# Reading a minibinder's interface with a bacterial secretory lipase

The target was a bacterial secretory lipase, or possibly one domain of it: MLLQGYTVNLPDVEGQTAEFAAGPAYGQYTLDSLRAAYNSPKAGLNKNTKTAMLGYSGGAIATNWAAQLAPTYAPDVNKNLVGATEGGVLVALAHNLNYISGTPIWAGVAAMAIKGVARALNLDFTPYLNAKGVELFKKIDAASITEGFIMGSGVKWEDIAKPEYANPNRIQIFVDTVNKVNMGQYGSPTIPLQIAQGATGVLEGTPGVGVGDGVMIAGDVRAIAKHFCASGTQVQYTEHYLLGHVGTTLAWYPGALSWINDRFAGKTAPNNCASIAAGNSLAPEVLAP

The starting design was a 63-residue minibinder: MRKVLTINIDKFDVELLREFLGVDSDDDDVVKDKFVRKSLKWLLKNSGESGDVRIYFARRDRN

This is the structural model for those sequences.
Amino acid sequence: MLLQGYTVNLPDVEGQTAEFAAGPAYGQYTLDSLRAAYNSPKAGLNKNTKTAMLGYSGGAIATNWAAQLAPTYAPDVNKNLVGATEGGVLVALAHNLNYISGTPIWAGVAAMAIKGVARALNLDFTPYLNAKGVELFKKIDAASITEGFIMGSGVKWEDIAKPEYANPNRIQIFVDTVNKVNMGQYGSPTIPLQIAQGATGVLEGTPGVGVGDGVMIAGDVRAIAKHFCASGTQVQYTEHYLLGHVGTTLAWYPGALSWINDRFAGKTAPNNCASIAAGNSLAPEVLAP
Amino acid sequence: MRKVLTINIDKFDVELLREFLGVDSDDDDVVKDKFVRKSLKWLLKNSGESGDVRIYFARRDRN
């Protein structure tokens, strides 16, 4: 009996410039890291090594974008991919920013995500912020993620934007930015996916019964899953009706590892595309008058 | 017949994991290593698979 081994690849998906939440860059770097791993003597791999991907939350950004982009950006990697499993997926950033604005736990993530994507695109949002917003963005620059949560708790976009930009869709670079990272505007994976999503964000202080898990929006995740299904992607979607973002991680992870083992073993990927409920529109954002 | 598992963990995830796992180190790789080792213990225990494990930290910038 031949012994088999695992190499665990841990990509640095944000890089040194802290490009937080910059989805296409996360995906590309994930795929580039696999090219590097296939060529590294220390990894013990070759260019045909079967590969699976997993990630939750920030890791789901990287995992899903890598799966969506692999067929065109890295067909040499895509041929090796046996599947990807993810949960808590950030599908349409504009929707998430609106969903978490003013909330006690997740509102600070909105500011960090705007800054991270702005850095990745070499954009400056300072002209659209009022004095409070400028000060908050400076403090977040020097802060850990945990400190950013505390500093941003309860903050609404309209409290930190100039009055004429209380609707962020009046900002051209905002519209352009959020559309560039909208998963609904891109192609579909050719590999099987497993997707988990929480639906009880009120447990984490975000209003809206059944809207999302507290930071990620269930209807958006259903929409992207159905988008993949329409292209023939094998999708296993599970919505955890009683769990928030953090709790769904725990419900997802052991099954995700089991699902990965099944992909490596060549078992048929579960597919519940026909039973996925309707999702939200993922249409591009439009500049407001 | 070696397999690759890519585990994607961004800085947001690392900070939450640091808190959940009680890691005192400022080195993100210590947090990731602890998470990966706990996950692999579960994976190997529940799959019946055996074999060596290698952990590869990919860097975007090497210069």

All structures and binding outcomes here were computed predictions, not measurements.

The binder's first strand paired its backbone with two target strands, around T7–N9 and A52–L54, while its second strand ran along target Y6–D12. Its first helix set F12 against target W106 and F149, and its second helix lay across target V8, Y253 and L257. Edits always name binder residues, and each mutant was compared with the current lead, initially this starting design.

## 1. S39A and R59F

S39A with R59F left predicted binding about the same. In the second helix, alanine gave up serine's hydrogen bond to target Y253 and touched target L257 instead. Loop residue 59, previously without a steady partner, reached target S33, but its neighbors lost contacts with target D12 and Y29. Neither edit was kept.

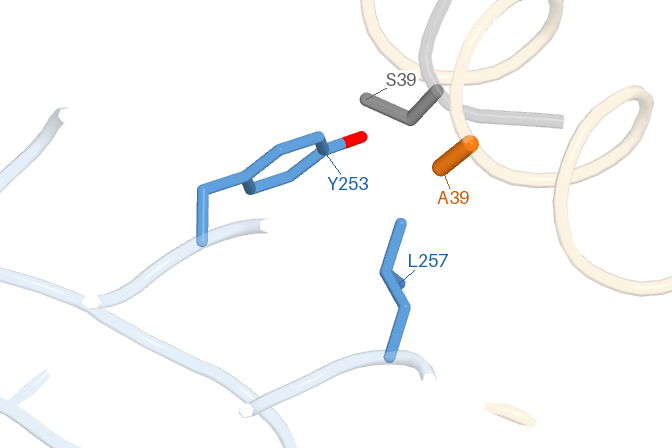
S39A is shown near target Y253 and L257, with the old side chain gray, the new one orange and target residues blue. Each close-up shows one of several predicted models, with close polar atoms joined by dashes; the text counts only contacts that most of the models share.

## 2. V4T and F20L

The mutant carrying V4T and F20L was predicted to bind better and became the current lead. Threonine, branched like valine, preserved the first strand's contacts with target L45, T49 and T51 and added a hydrogen bond to the backbone of target T7. In the first helix, residue 20 left target V246 and only grazed L250. The added hydroxyl offered a plausible explanation, although neither edit was tested alone.

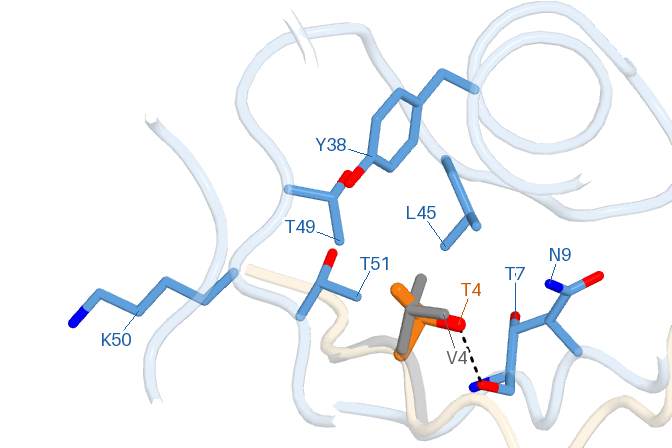
V4T is shown among target T7, L45, T49 and T51.

## 3. F35Q and F57L

F35Q and F57L brought a predicted loss and were dropped. In the second helix, F35 had rested against target L54 and Y253, whereas glutamine offered only a hydrogen bond to that tyrosine. On the second strand, leucine lost phenylalanine's hold on target L10. Reduced nonpolar packing at either site may have been responsible.

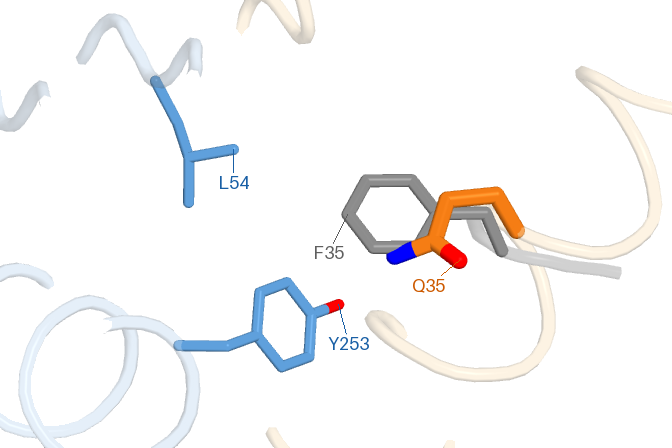
F35Q appears beside target L54 and Y253.

## 4. K3F and K11R

Predicted affinity was essentially unchanged by K3F and K11R, so the current lead stood. Phenylalanine retained the first strand's backbone pairing and added target L3 and K50. In the first helix, lysine had only brushed target I145, while arginine formed a salt bridge with target E14. Contacts lost at binder A58 and R60 may have offset these additions.

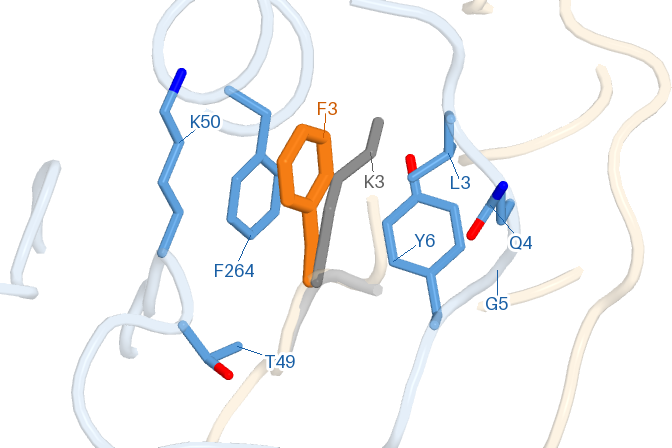
K3F is drawn with target L3, Y6, K50 and F264.

## 5. R2H, D10Y and I55W

With R2H, D10Y and I55W, the binder was predicted to bind worse, and the edits were discarded. Loop residue R2 had hydrogen-bonded to target Y6 and T7, but the shorter histidine made only glancing contacts. Tyrosine at loop position 10 spread beyond target G58 toward F20 and Y26, and tryptophan on the second strand settled against target V8. Binder D52 also lost its backbone pairing with target Y6, suggesting that added bulk did not repay the loosening around that residue.

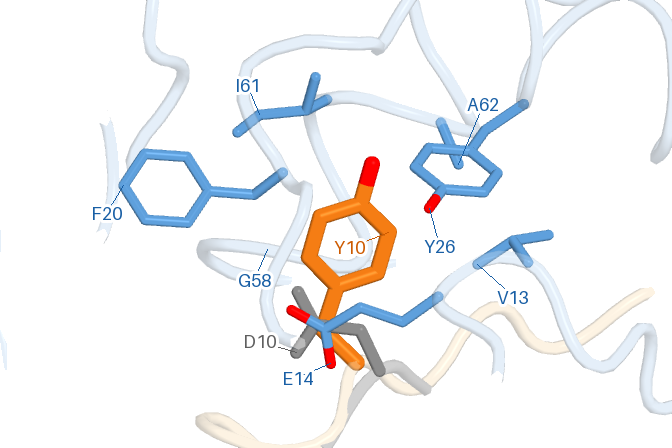
D10Y is shown amid target E14, F20, Y26 and G58.

## 6. M1I, S47Q and D52P

M1I, S47Q and D52P made no appreciable difference to predicted binding and were not retained. Residue 1 remained peripheral. In the second helix, glutamine hydrogen-bonded to target Y6 and N261, where serine had scarcely reached the latter. Proline, which lacks a backbone NH, lost loop residue 52's pairing with target Y6, so the changes may have cancelled.

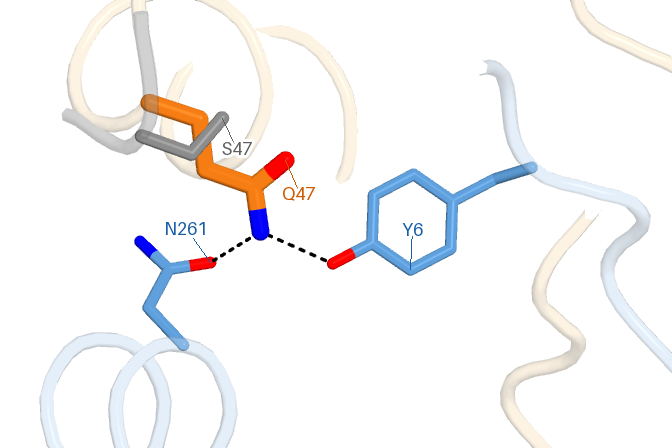
S47Q appears with target Y6 and N261.

## 7. T4L, D13M and S39V

The combination of T4L, D13M and S39V was predicted to bind about as well as the current lead, which stayed in place. Leucine reached target L34 and Y38 but forfeited threonine's hydrogen bond to target T7. In the first helix, methionine exchanged aspartate's bonds to the backbone of target G58 and G59 for packing against target Y56 and T249. Valine lost serine's bonding to target Y253. Overall, trading polar contacts for nonpolar ones appeared to break even.

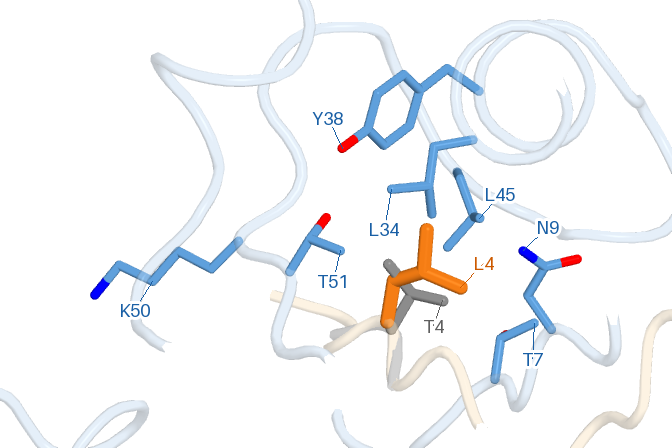
T4L is drawn among target T7, L34, Y38 and L45.

## 8. V36F and N46L

Predicted affinity was lower with V36F and N46L, both in the second helix, and neither was carried forward. Valine had touched target V8 and L10, while phenylalanine held only the latter. Leucine lost asparagine's faint contact with target N261. Binder S39 also slipped from target L257, hinting that the larger ring disturbed how the helix sat.

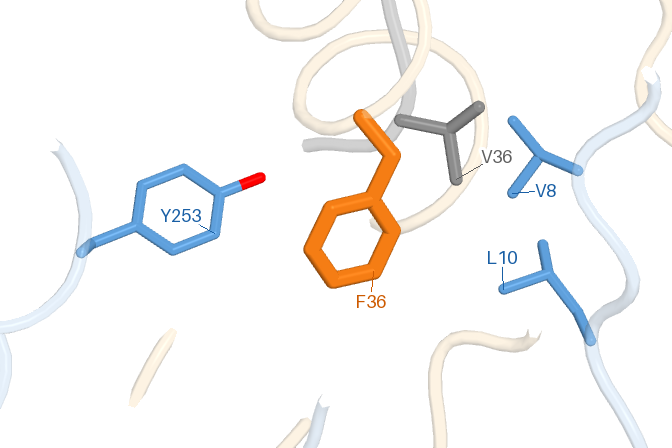
V36F is shown near target V8, L10 and Y253.

## 9. G51N and A58Q

G51N plus A58Q was neutral for predicted binding, leaving the current lead unchanged. Loop residue 51 lost its light contact with target L3–G5. On the second strand, glutamine added hydrogen bonds to target N9 and S33 but gave up backbone pairing with target D12, possibly an even exchange.

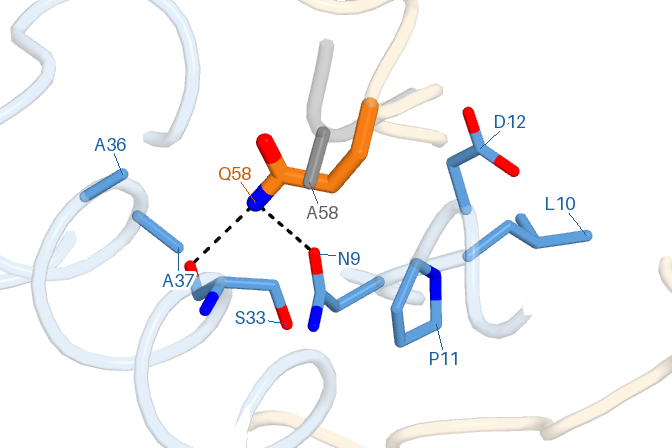
A58Q appears alongside target N9, L10, D12 and S33.

## 10. V36A and Y56F

V36A and Y56F produced a predicted gain, and this mutant became the current lead. Alanine still touched target V8 and L10, and binder I55 now packed against both. On the second strand, phenylalanine preserved tyrosine's contacts and added target A36 and K42. A small residue at binder position 36 may have allowed closer seating, consistent with mutant 8, but its contribution was not isolated.

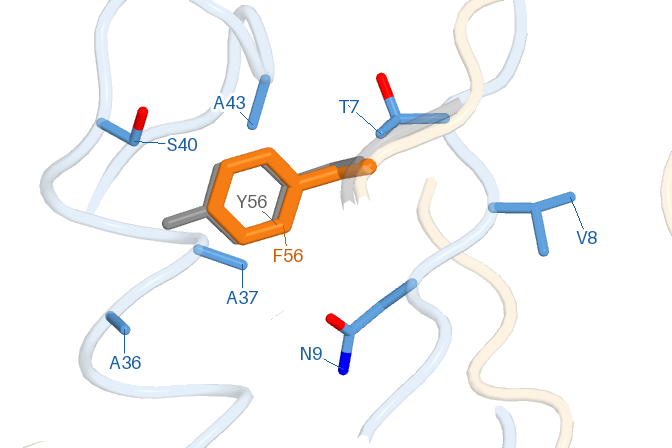
Y56F is shown with target A36, A37, S40 and A43.

## 11. T6L and W42Y

T6L together with W42Y was predicted to bind worse, so both were set aside. On the first strand, leucine gained contact with target T30 and L34 but lost threonine's hydrogen bond to target N9. In the second helix, tyrosine kept target P254 and L257 without reaching S258 as tryptophan had. Either the missing hydroxyl or the smaller ring could have mattered.

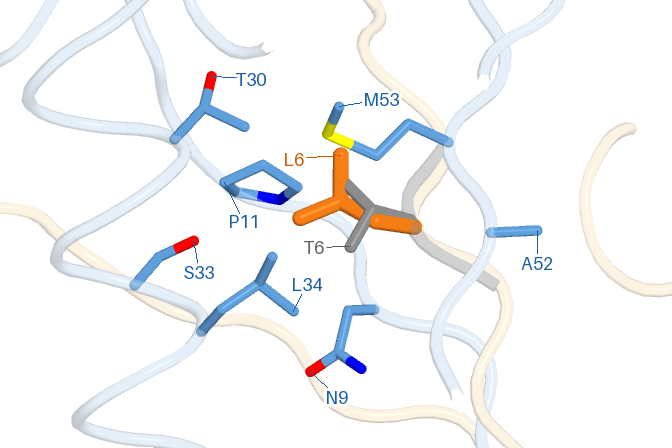
T6L is drawn among target N9, P11, T30, L34 and M53.

## 12. D13M, L40A and F56Y

Predicted affinity was higher with D13M, L40A and F56Y, which together formed the new current lead. Methionine again left target G58 and G59 for Y56 and T249. Meanwhile, binder D10 picked up a hydrogen bond to target G58, and binder F12 reached target H245 and V246. Alanine in the second helix kept target Y6 but released V8, and binder position 56 reverted to tyrosine with its backbone pairing intact. Since D13M had also appeared in neutral mutant 7, any benefit from it apparently depended on the accompanying edits.

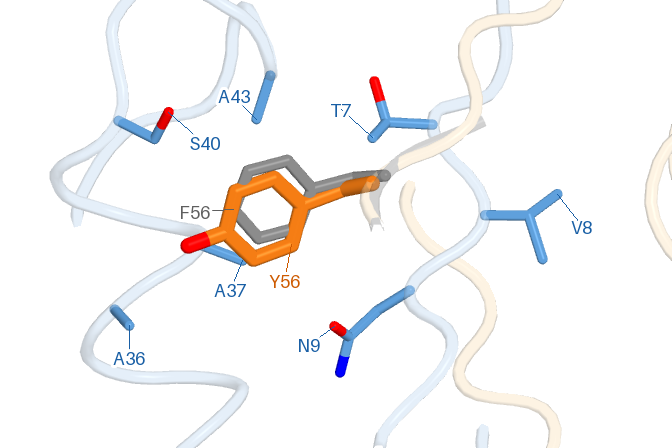
F56Y appears beside target N9, A36, A37, S40 and A43.

## 13. R54K and R60H

Predicted binding held steady with R54K and R60H, and neither was adopted. Lysine maintained the second strand's pairing with target Y6 and V8 but lost a hydrogen bond to target K42. In the terminal loop, histidine stayed against target Y29 without arginine's hydrogen bonds or its salt bridge to target E19. Those polar contacts seemed dispensable.

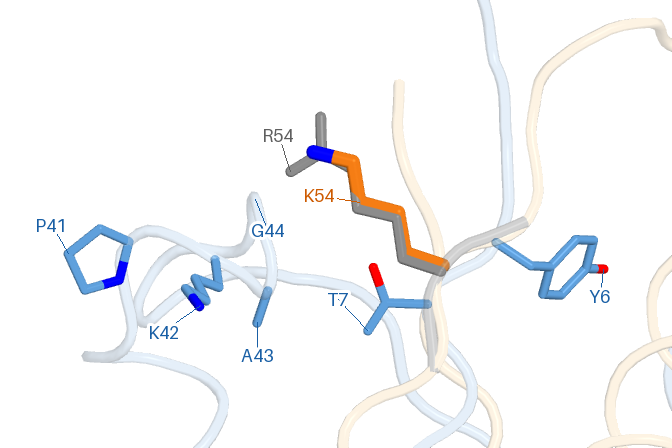
R54K is shown near target Y6, T7 and K42.

## 14. K3H and Y56V

K3H and Y56V gave neither a predicted gain nor a loss, and the current lead remained. Histidine added contacts with target L3 and K50. Valine kept target A43 but no longer reached A36, A37 or S40 on the same target helix. Both positions retained their backbone pairing, which may have mattered more than their side chains.

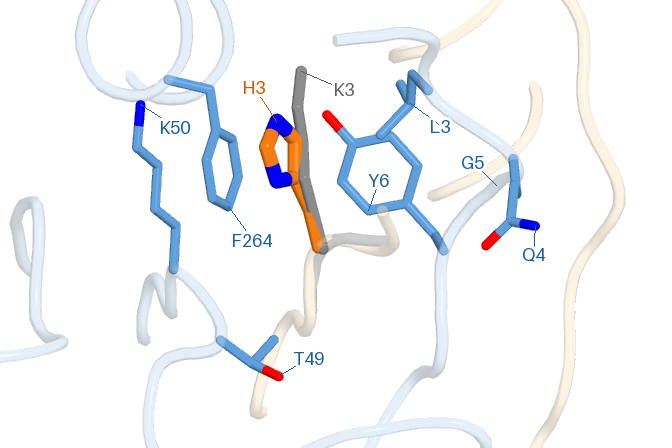
K3H is drawn with target L3, Y6, K50 and F264.

## The best design and what the target favored

Mutant 12 was the best overall: MRKTLTINIDKFMVELLRELLGVDSDDDDVVKDKFARKSAKWLLKNSGESGDVRIYFARRDRN

It carried V4T, D13M, F20L, V36A and L40A, and was predicted to bind far better than the starting design.

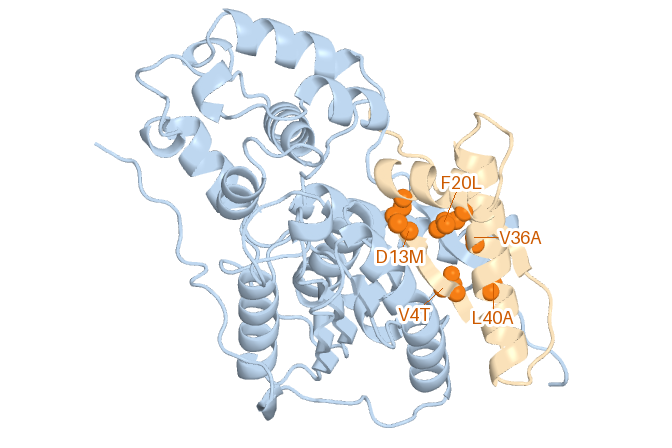
The final complex is shown with the target pale blue, the binder pale orange and side chains that differ from the start as orange spheres.

The predictions favored a binder anchored by backbone pairing through positions 3–8 and 52–58. Threonine suited binder positions 4 and 6, combining packing with hydrogen bonds to target T7 and N9. In the first helix, the favored design placed aromatic F12 against target W106 and F149, and flexible, nonpolar M13 against target Y56 and T249. It also combined small residues at 36 and 40 with aromatics at 35, 42 and 57, the rings facing target Y253, L257 and L10 respectively.

Binder positions 3, 54, 56 and 60 tolerated the substitutions tried. Although grouped edits left individual effects uncertain, the predictions argued against bulk at binder position 36, shrinking the aromatics at 35, 42 and 57, or sacrificing the hydrogen bonds of binder R2 and T6 for extra packing.